# Reading a minibinder's interface with a DUF1844 protein

Let's start with the design we are handed, a 77-residue minibinder modeled against a DUF1844 domain-containing protein from the PVC group of bacteria.

Here is the target: MPEASFSFFVTTLAMQATIALGDVPEPQTNKSQENLPQAKFIVDTLGMLQEKTKGNLTQEEAALIEGVLYELRMSYVQKTGGKK

And here is the starting binder: DRAWSERVSPRARRIMRIFLRVLLRENGIRLDPEEEERFFEFLIGLILFAYPYALSSDFREIYREFRRYRRRHRGAA

Folding the sequences together gives this model.
Amino acid sequence: MPEASFSFFVTTLAMQATIALGDVPEPQTNKSQENLPQAKFIVDTLGMLQEKTKGNLTQEEAALIEGVLYELRMSYVQKTGGKK
Amino acid sequence: DRAWSERVSPRARRIMRIFLRVLLRENGIRLDPEEEERFFEFLIGLILFAYPYALSSDFREIYREFRRYRRRHRGAA
């Protein structure tokens, strides 16, 4: 079992967000389903964590949460930009 | 029908690679970029990124299975 860490926690949340965004299919059905309210909640949670931890992260930790937030936000915008 | 790995978006793959790098570092494993990519493909082919808690908790055993797989197949090429 790896140690609990900021990097592990952040990337685990990011993985859950990719499922909610429909970017990762569910393994049992092999189908992607979007739950955009849940995805937004997780992405907003990561943004809150970034803000609450500002000034207390290593350079690597800061780059990691910035990188996953960039990818998740881009996916969210792409999936909401096609609304009628 | 397309395989699970083919349905994973490029953005999700980038996040999965970040997660793999975290797991490698937390477990003291250094891989050159080519071996890291081969391990990534091994994990995605086994659908292990869909189960991030299990992947993290069994990571060392999974890495040993990857190394066994690589040794057997390296001699076949």

Everything I say about structure and binding comes from computer prediction, with no measurement at the bench.

The binder's first helix lies across two target helices, with I15, M16, I18 and F19 making nonpolar contacts and R11, R14 and R25 pairing with target glutamates. Its opening loop follows the target loop from D23 to N30, while a later loop and its third helix reach target P27, M15 and the N-terminus.

Each round makes swaps in the template, meaning the best binder so far.

## Round 1: E26->Q + I47->L + F49->Y

All three binder residues sit at the fringe: E26 brushes the target's N-terminus, I47 its P27, and F49 its M15. When these swaps are modeled, the complex is destabilized.

Q26 hydrogen-bonds to target E3 and S5, and Y49 meets target V24. But the binder's R2 and Y51 lose contacts, which may outweigh those gains.

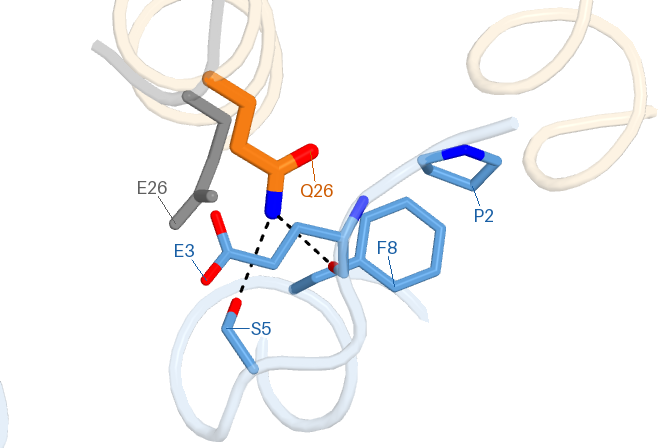
E26->Q near target P2, E3, S5 and F8, with the old side chain gray, the new one orange and the target's residues blue. These views use one predicted model apiece and draw its polar contacts as dashes; the discussion ignores those that don't recur across predictions.

## Round 2: S9->T + I15->V + S56->G

S9 hydrogen-bonds to target D23, I15 nestles among target A14, T18, E71 and L72, and S56 rests on target P2 and F8. What this trio does to predicted binding is strengthen it, and it becomes our template.

T9 keeps the hydrogen bonds, V15 gives up target L72, and G56 nearly withdraws. Smaller side chains may let the binder settle more comfortably, though no swap is tested alone.

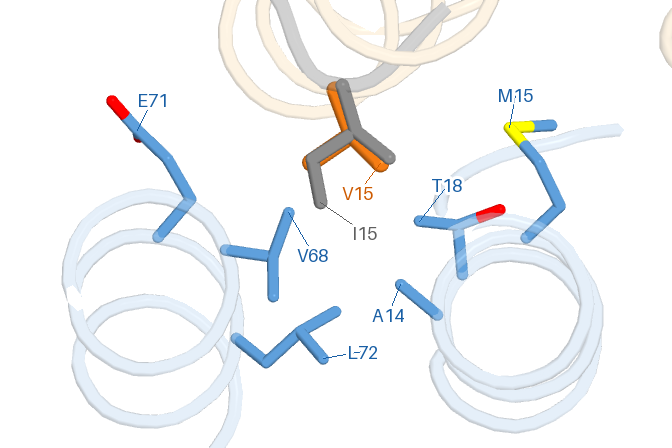
I15->V among target A14, T18, V68, E71 and L72.

## Round 3: W4->R + T9->S + F19->M

W4 lies on target V24 and P25, hydrogen-bonding to the latter's backbone. T9 holds target D23, and F19 covers target F8, T11 and M15. With these swaps, the binder's predicted hold loosens sharply.

R4 turns to target N30, while M19 loses target M15. Both ring-bearing side chains have left nonpolar surfaces, a plausible cost.

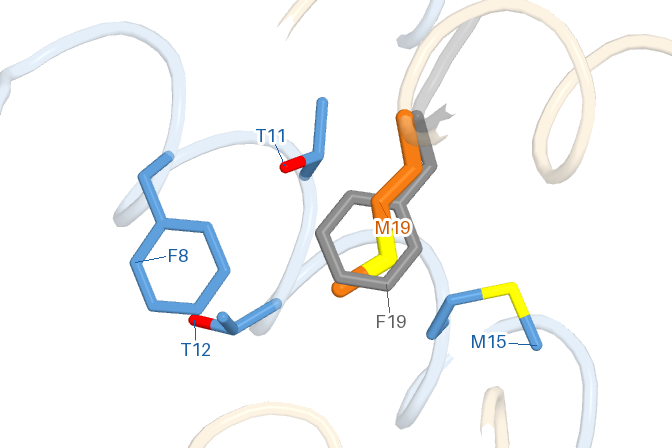
F19->M beside target F8, T11, T12 and M15.

## Round 4: W4->R + F19->M

Now the same two aromatics leave their sites, but T9 stays. The modeled complex is destabilized, though less severely.

M19 keeps phenylalanine's partners, while R4 again abandons target V24 and P25. The comparison with round 3 favors threonine at position 9. Serine makes the same contacts, so perhaps threonine's branch steadies the loop.

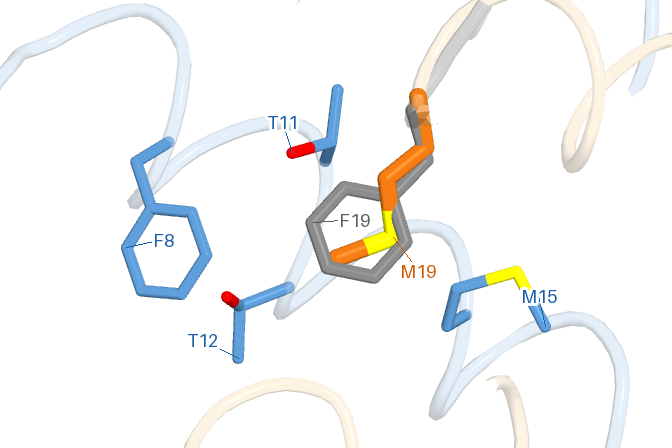
F19->M with target F8, T11, T12 and M15 around it.

## Round 5: R7->G + F19->I

R7 leans on target P25 and N30, hydrogen-bonding to the N30 backbone, and F19 spans target F8, T11 and M15. This pair is predicted to strengthen binding, so we carry both forward.

G7 only grazes the loop, and I19 keeps target T11 and M15. Some packing disappears elsewhere, but binder I18, E26 and P52 pick up target G67, S7 and T12, respectively. I read that as a modest reseating of the binder.

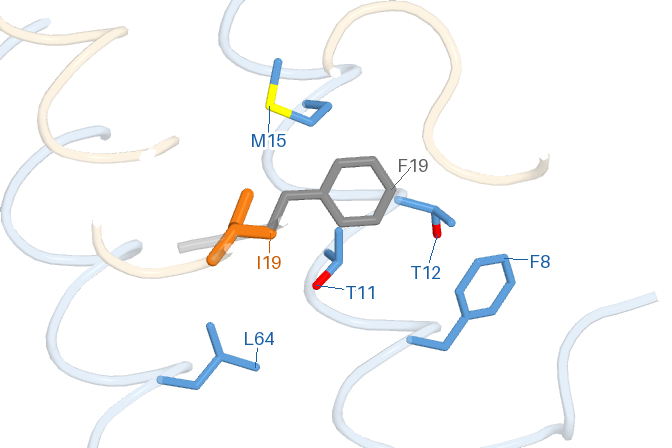
F19->I near target F8, T11, T12, M15 and L64.

## Round 6: R2->F + A12->Q + M16->L

R2's backbone hydrogen-bonds to target N30, A12 sits against target D23, and M16 bridges target M15 and V24. With these swaps, the predicted hold loosens drastically.

No reliable binding arrangement emerges, so we have no new contacts to read. Glutamine may simply overfill alanine's space.

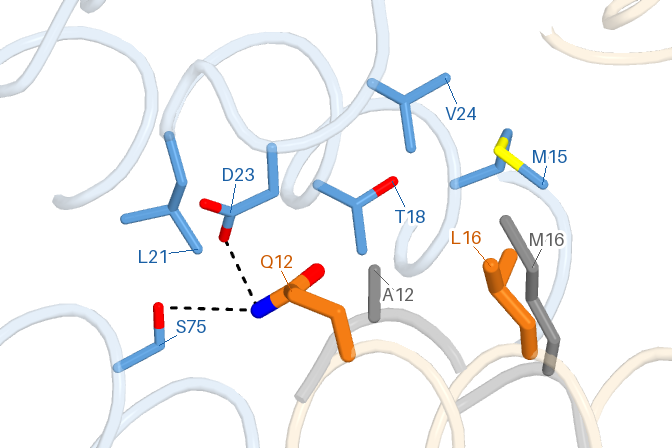
A12->Q + M16->L near target M15, T18, D23 and V24.

## Round 7: R14->F + A50->F

R14 forms a salt bridge with target E71, and A50 touches target P27. When both phenylalanines are modeled, the complex is destabilized.

F14 still touches the glutamate but cannot pair with its charge. F50 spreads over target I19, E26 and P27, yet that extra contact brings no net benefit.

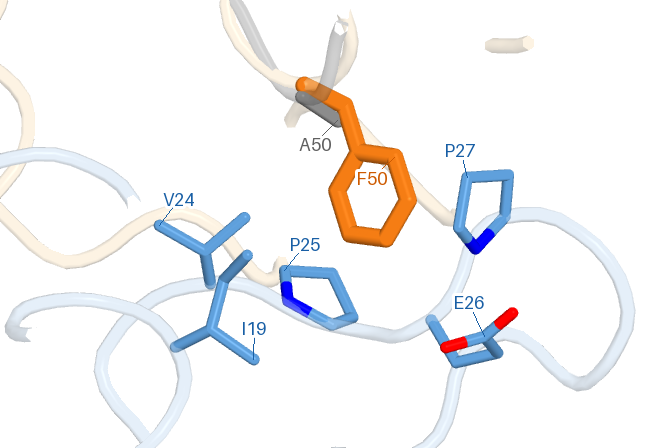
A50->F beside target I19, P25, E26 and P27.

## Round 8: W4->M + V15->L

W4 anchors on target V24 and P25, while V15 contacts target T18 and E71. What these swaps do to computed binding is weaken it greatly.

M4 shifts to target P25 and P27 without tryptophan's hydrogen bond. L15 adds target A14, V68 and L72, but touching more need not mean fitting better.

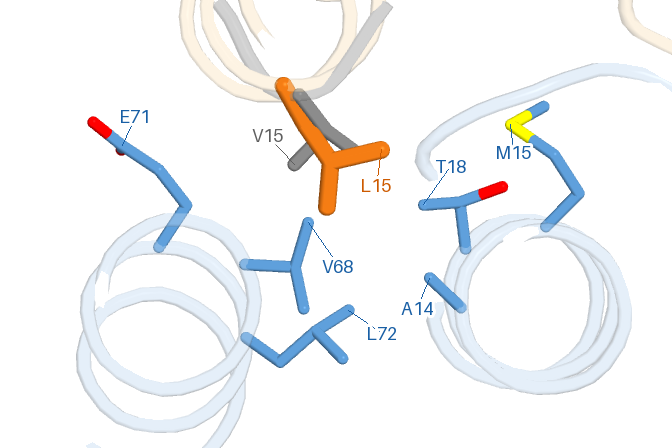
V15->L among target A14, T18, V68, E71 and L72.

## Round 9: F49->H + P52->V + G56->L

F49 rests on target M15, P52 on target T12, and G56 skims target P2 and F8. With this set, the modeled hold becomes much looser.

H49 moves to target P27, V52 to target M15, and L56 reaches target F8 and T11. Binder A50 and Y51 both release target P27, suggesting that added bulk or the missing proline disturbs this stretch.

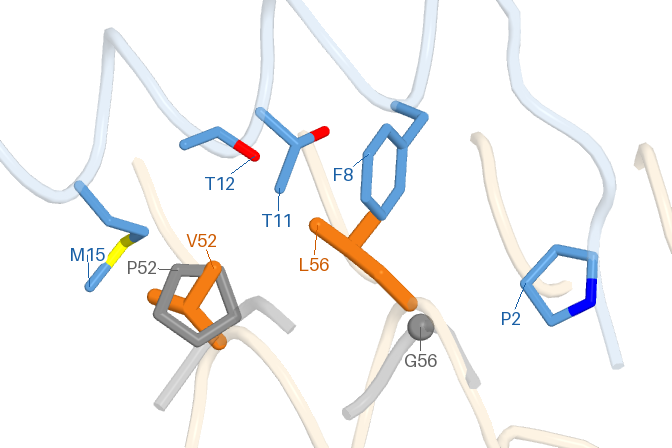
G56->L + P52->V near target P2, F8, T11, T12 and M15.

## Round 10: F49->Y + G56->P

Again we start from F49 on target M15 and G56 just within reach of target P2 and F8. Modeling this pair leaves the complex strongly destabilized.

Y49 finds no lasting partner, and P56 merely grazes target F8. Proline inside a helix removes a backbone hydrogen bond, so it may distort the third helix.

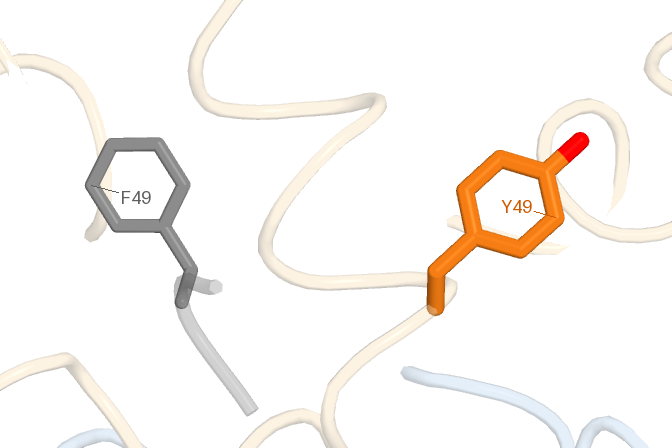
F49->Y, with the old binder laid onto the new pose and no target residue close enough to draw.

## Round 11: V15->T + I19->Q + F49->Y

V15 touches target T18 and E71, I19 target T11 and M15, and F49 that same methionine. The predicted effect on binding is to weaken it considerably.

T15 keeps only target T18, Q19 only target T11, and Y49 hardly reaches the methionine. Each swap adds a polar group, which probably suits this largely nonpolar patch poorly.

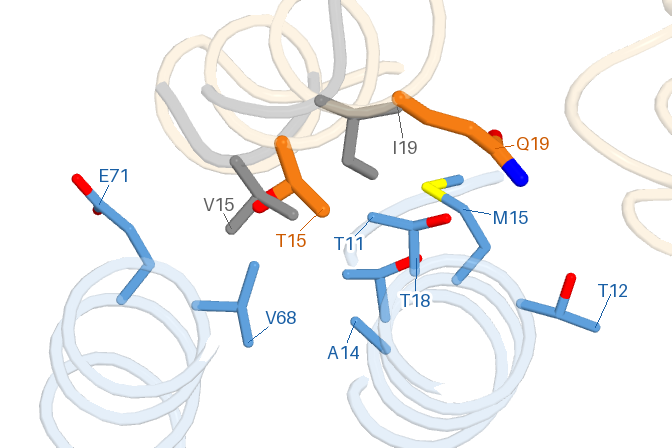
V15->T + I19->Q near target T11, M15, T18 and E71.

## Round 12: W4->R + R11->S

W4 covers target V24 and P25. R11 lies along target M74 and S75 and salt-bridges to target E71. With these swaps, the expected hold loosens.

Both replacements make only glancing contact. Serine has neither arginine's reach nor its charge, and arginine again fails to reproduce tryptophan's grip.

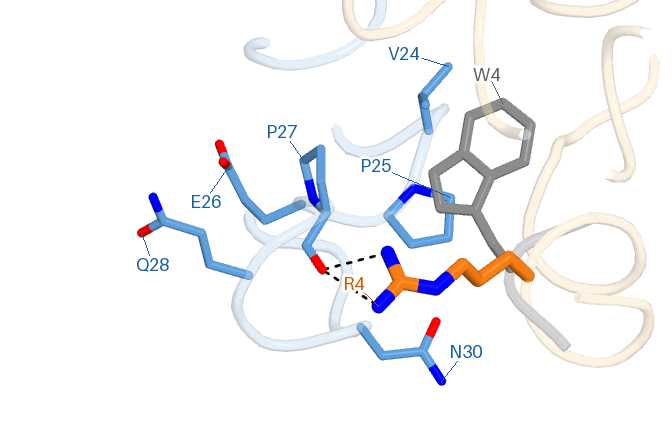
W4->R beside target V24, P25, P27 and N30.

## Round 13: R2->K + R14->I

R2 binds target N30 through its backbone, and R14 pairs with target E71. When this pair is modeled, the complex is essentially unaffected, and we keep the template.

K2 preserves the backbone bond. I14 touches the glutamate without a salt bridge, so that bridge looks dispensable, and its loss alone probably doesn't explain round 7.

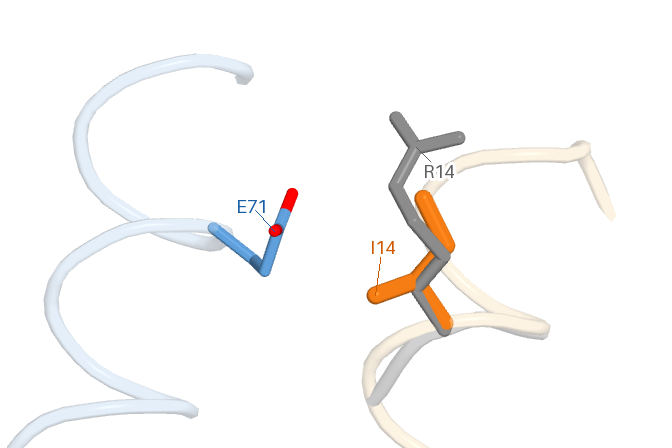
R14->I next to target E71.

## Round 14: V15->F + Y51->Q

V15 sits by target T18 and E71, and Y51 lies on target P27. What these swaps do to predicted binding is weaken it severely.

Q51 loses its contact. F15 reaches target A14, M15, T18 and V68, while binder R14 and I18 lose target E71 and L64. The ring may be wedging the helices apart.

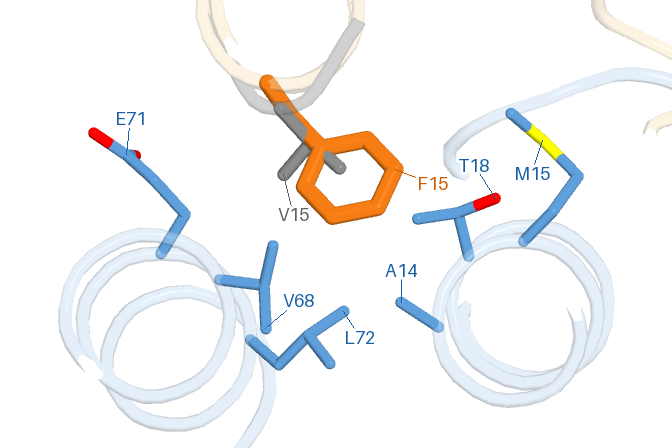
V15->F among target A14, M15, T18 and V68.

## Round 15: W4->I + P52->L + S57->H

W4 holds target V24 and P25, P52 meets target T12, and S57 touches target M1 and P2. With this trio, the computed hold slackens a great deal.

I4 touches only target N30, L52 has no steady partner, and H57 scarcely reaches target P2. The binder seems to lose purchase on both the loop and the N-terminus.

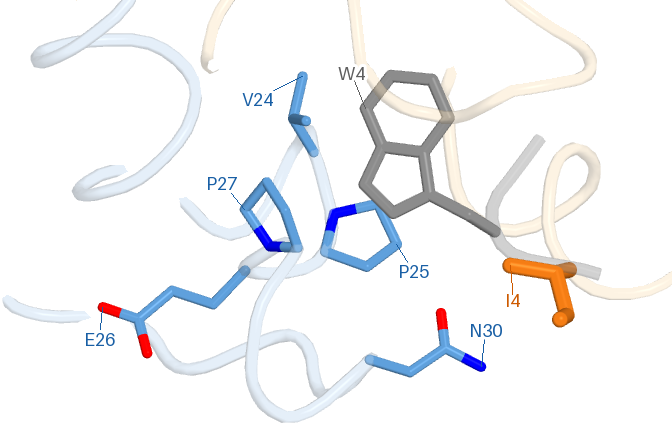
W4->I near target V24, P25, P27 and N30.

## Round 16: Y53->E + I62->V

Y53 lies against target M1, P2 and F8, while I62 makes no lasting target contact. When these swaps are modeled, the complex is stabilized, giving us a new template.

E53 keeps the same partners, V62 stays off the interface, and binder P52 adds target M15. The contacts offer little explanation for the gain.

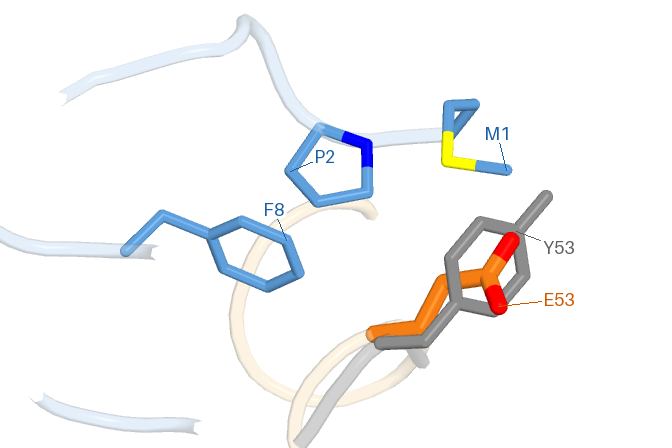
Y53->E beside target M1, P2 and F8.

## Round 17: I47->V + L48->V

I47 just brushes target P27, and L48 has no steady target partner. Shortening both is predicted to weaken binding.

The valines behave much as their predecessors do, but binder E53 and S57 lose target M1. Perhaps this loop helps position the third helix.

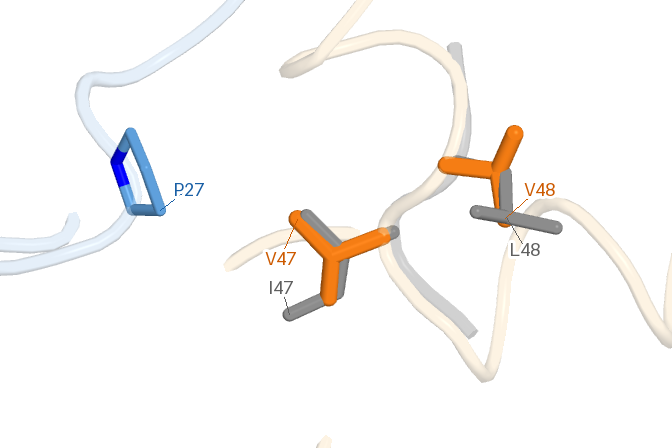
I47->V + L48->V near target P27.

## Round 18: E6->P + I18->V

E6 makes no lasting target contact, while I18 presses on target L64 and G67. With these swaps, the predicted hold loosens substantially.

V18 trades target G67 for V68, and binder R2, Y51 and S57 lose contacts. P6 stays clear of the target but may constrain the opening loop.

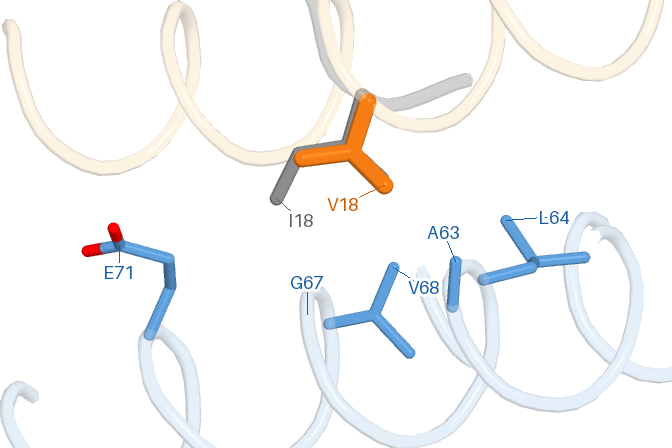
I18->V near target L64, G67 and V68.

## Round 19: E6->P + M16->I

E6 is again free of steady contacts, and M16 spans target M15 and V24. Once this pair is modeled, the complex is badly destabilized.

The binder shifts. I16 keeps only target M15, P6 grazes target P25, and binder W4 loses target V24 and its hydrogen bond. Proline is a suspect in both rounds that include it, though neither isolates it.

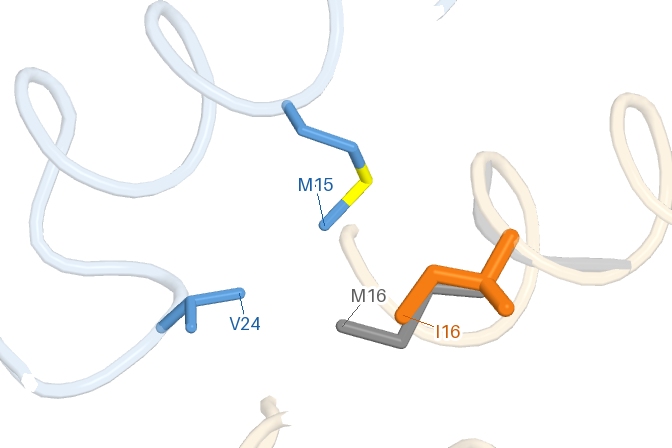
M16->I beside target M15 and V24.

## What this target wants

The best design is the template from round 16, carrying R7->G + S9->T + I15->V + F19->I + Y53->E + S56->G + I62->V. It is predicted to bind far better than the start, with a confidently modeled interface.

Its sequence is: DRAWSEGVTPRARRVMRIILRVLLRENGIRLDPEEEERFFEFLIGLILFAYPEALGSDFREVYREFRRYRRRHRGAA

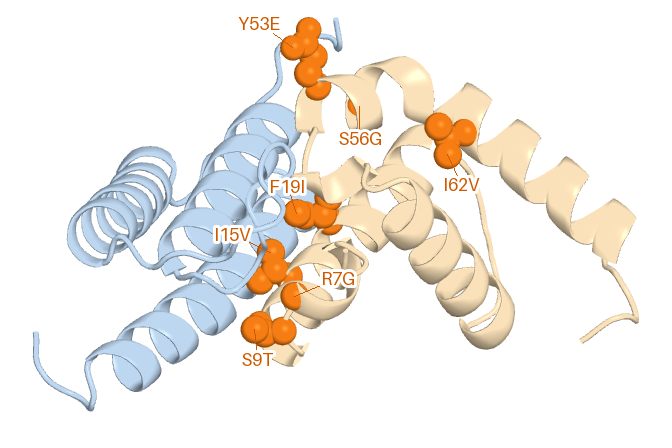
The final complex, with the target pale blue, the binder pale orange and side chains that differ from the start as orange spheres.

Most swaps come in groups, so treat these as leanings. Along the target's loop, the predictions favor tryptophan at binder position 4, combining a broad ring with a hydrogen bond, and threonine at 9 against target D23.

In the first helix, they favor small A12, compact nonpolar V15, I18 and I19, and flexible M16 reaching target M15 and V24. Binder R11 and R25 supply positive charge for target E71 and E60, while position 14 appears able to do without it. Farther along, they favor keeping F49 and P52 by target M15, A50 and Y51 on target P27, and E53 and S57 at the target's N-terminus.

The predictions discourage leucine or phenylalanine at 15, added polarity at 15, 19 and 49, bulk at 56, and proline at 6 or 56. Above all, they favor a comfortable fit over simply touching more of the target.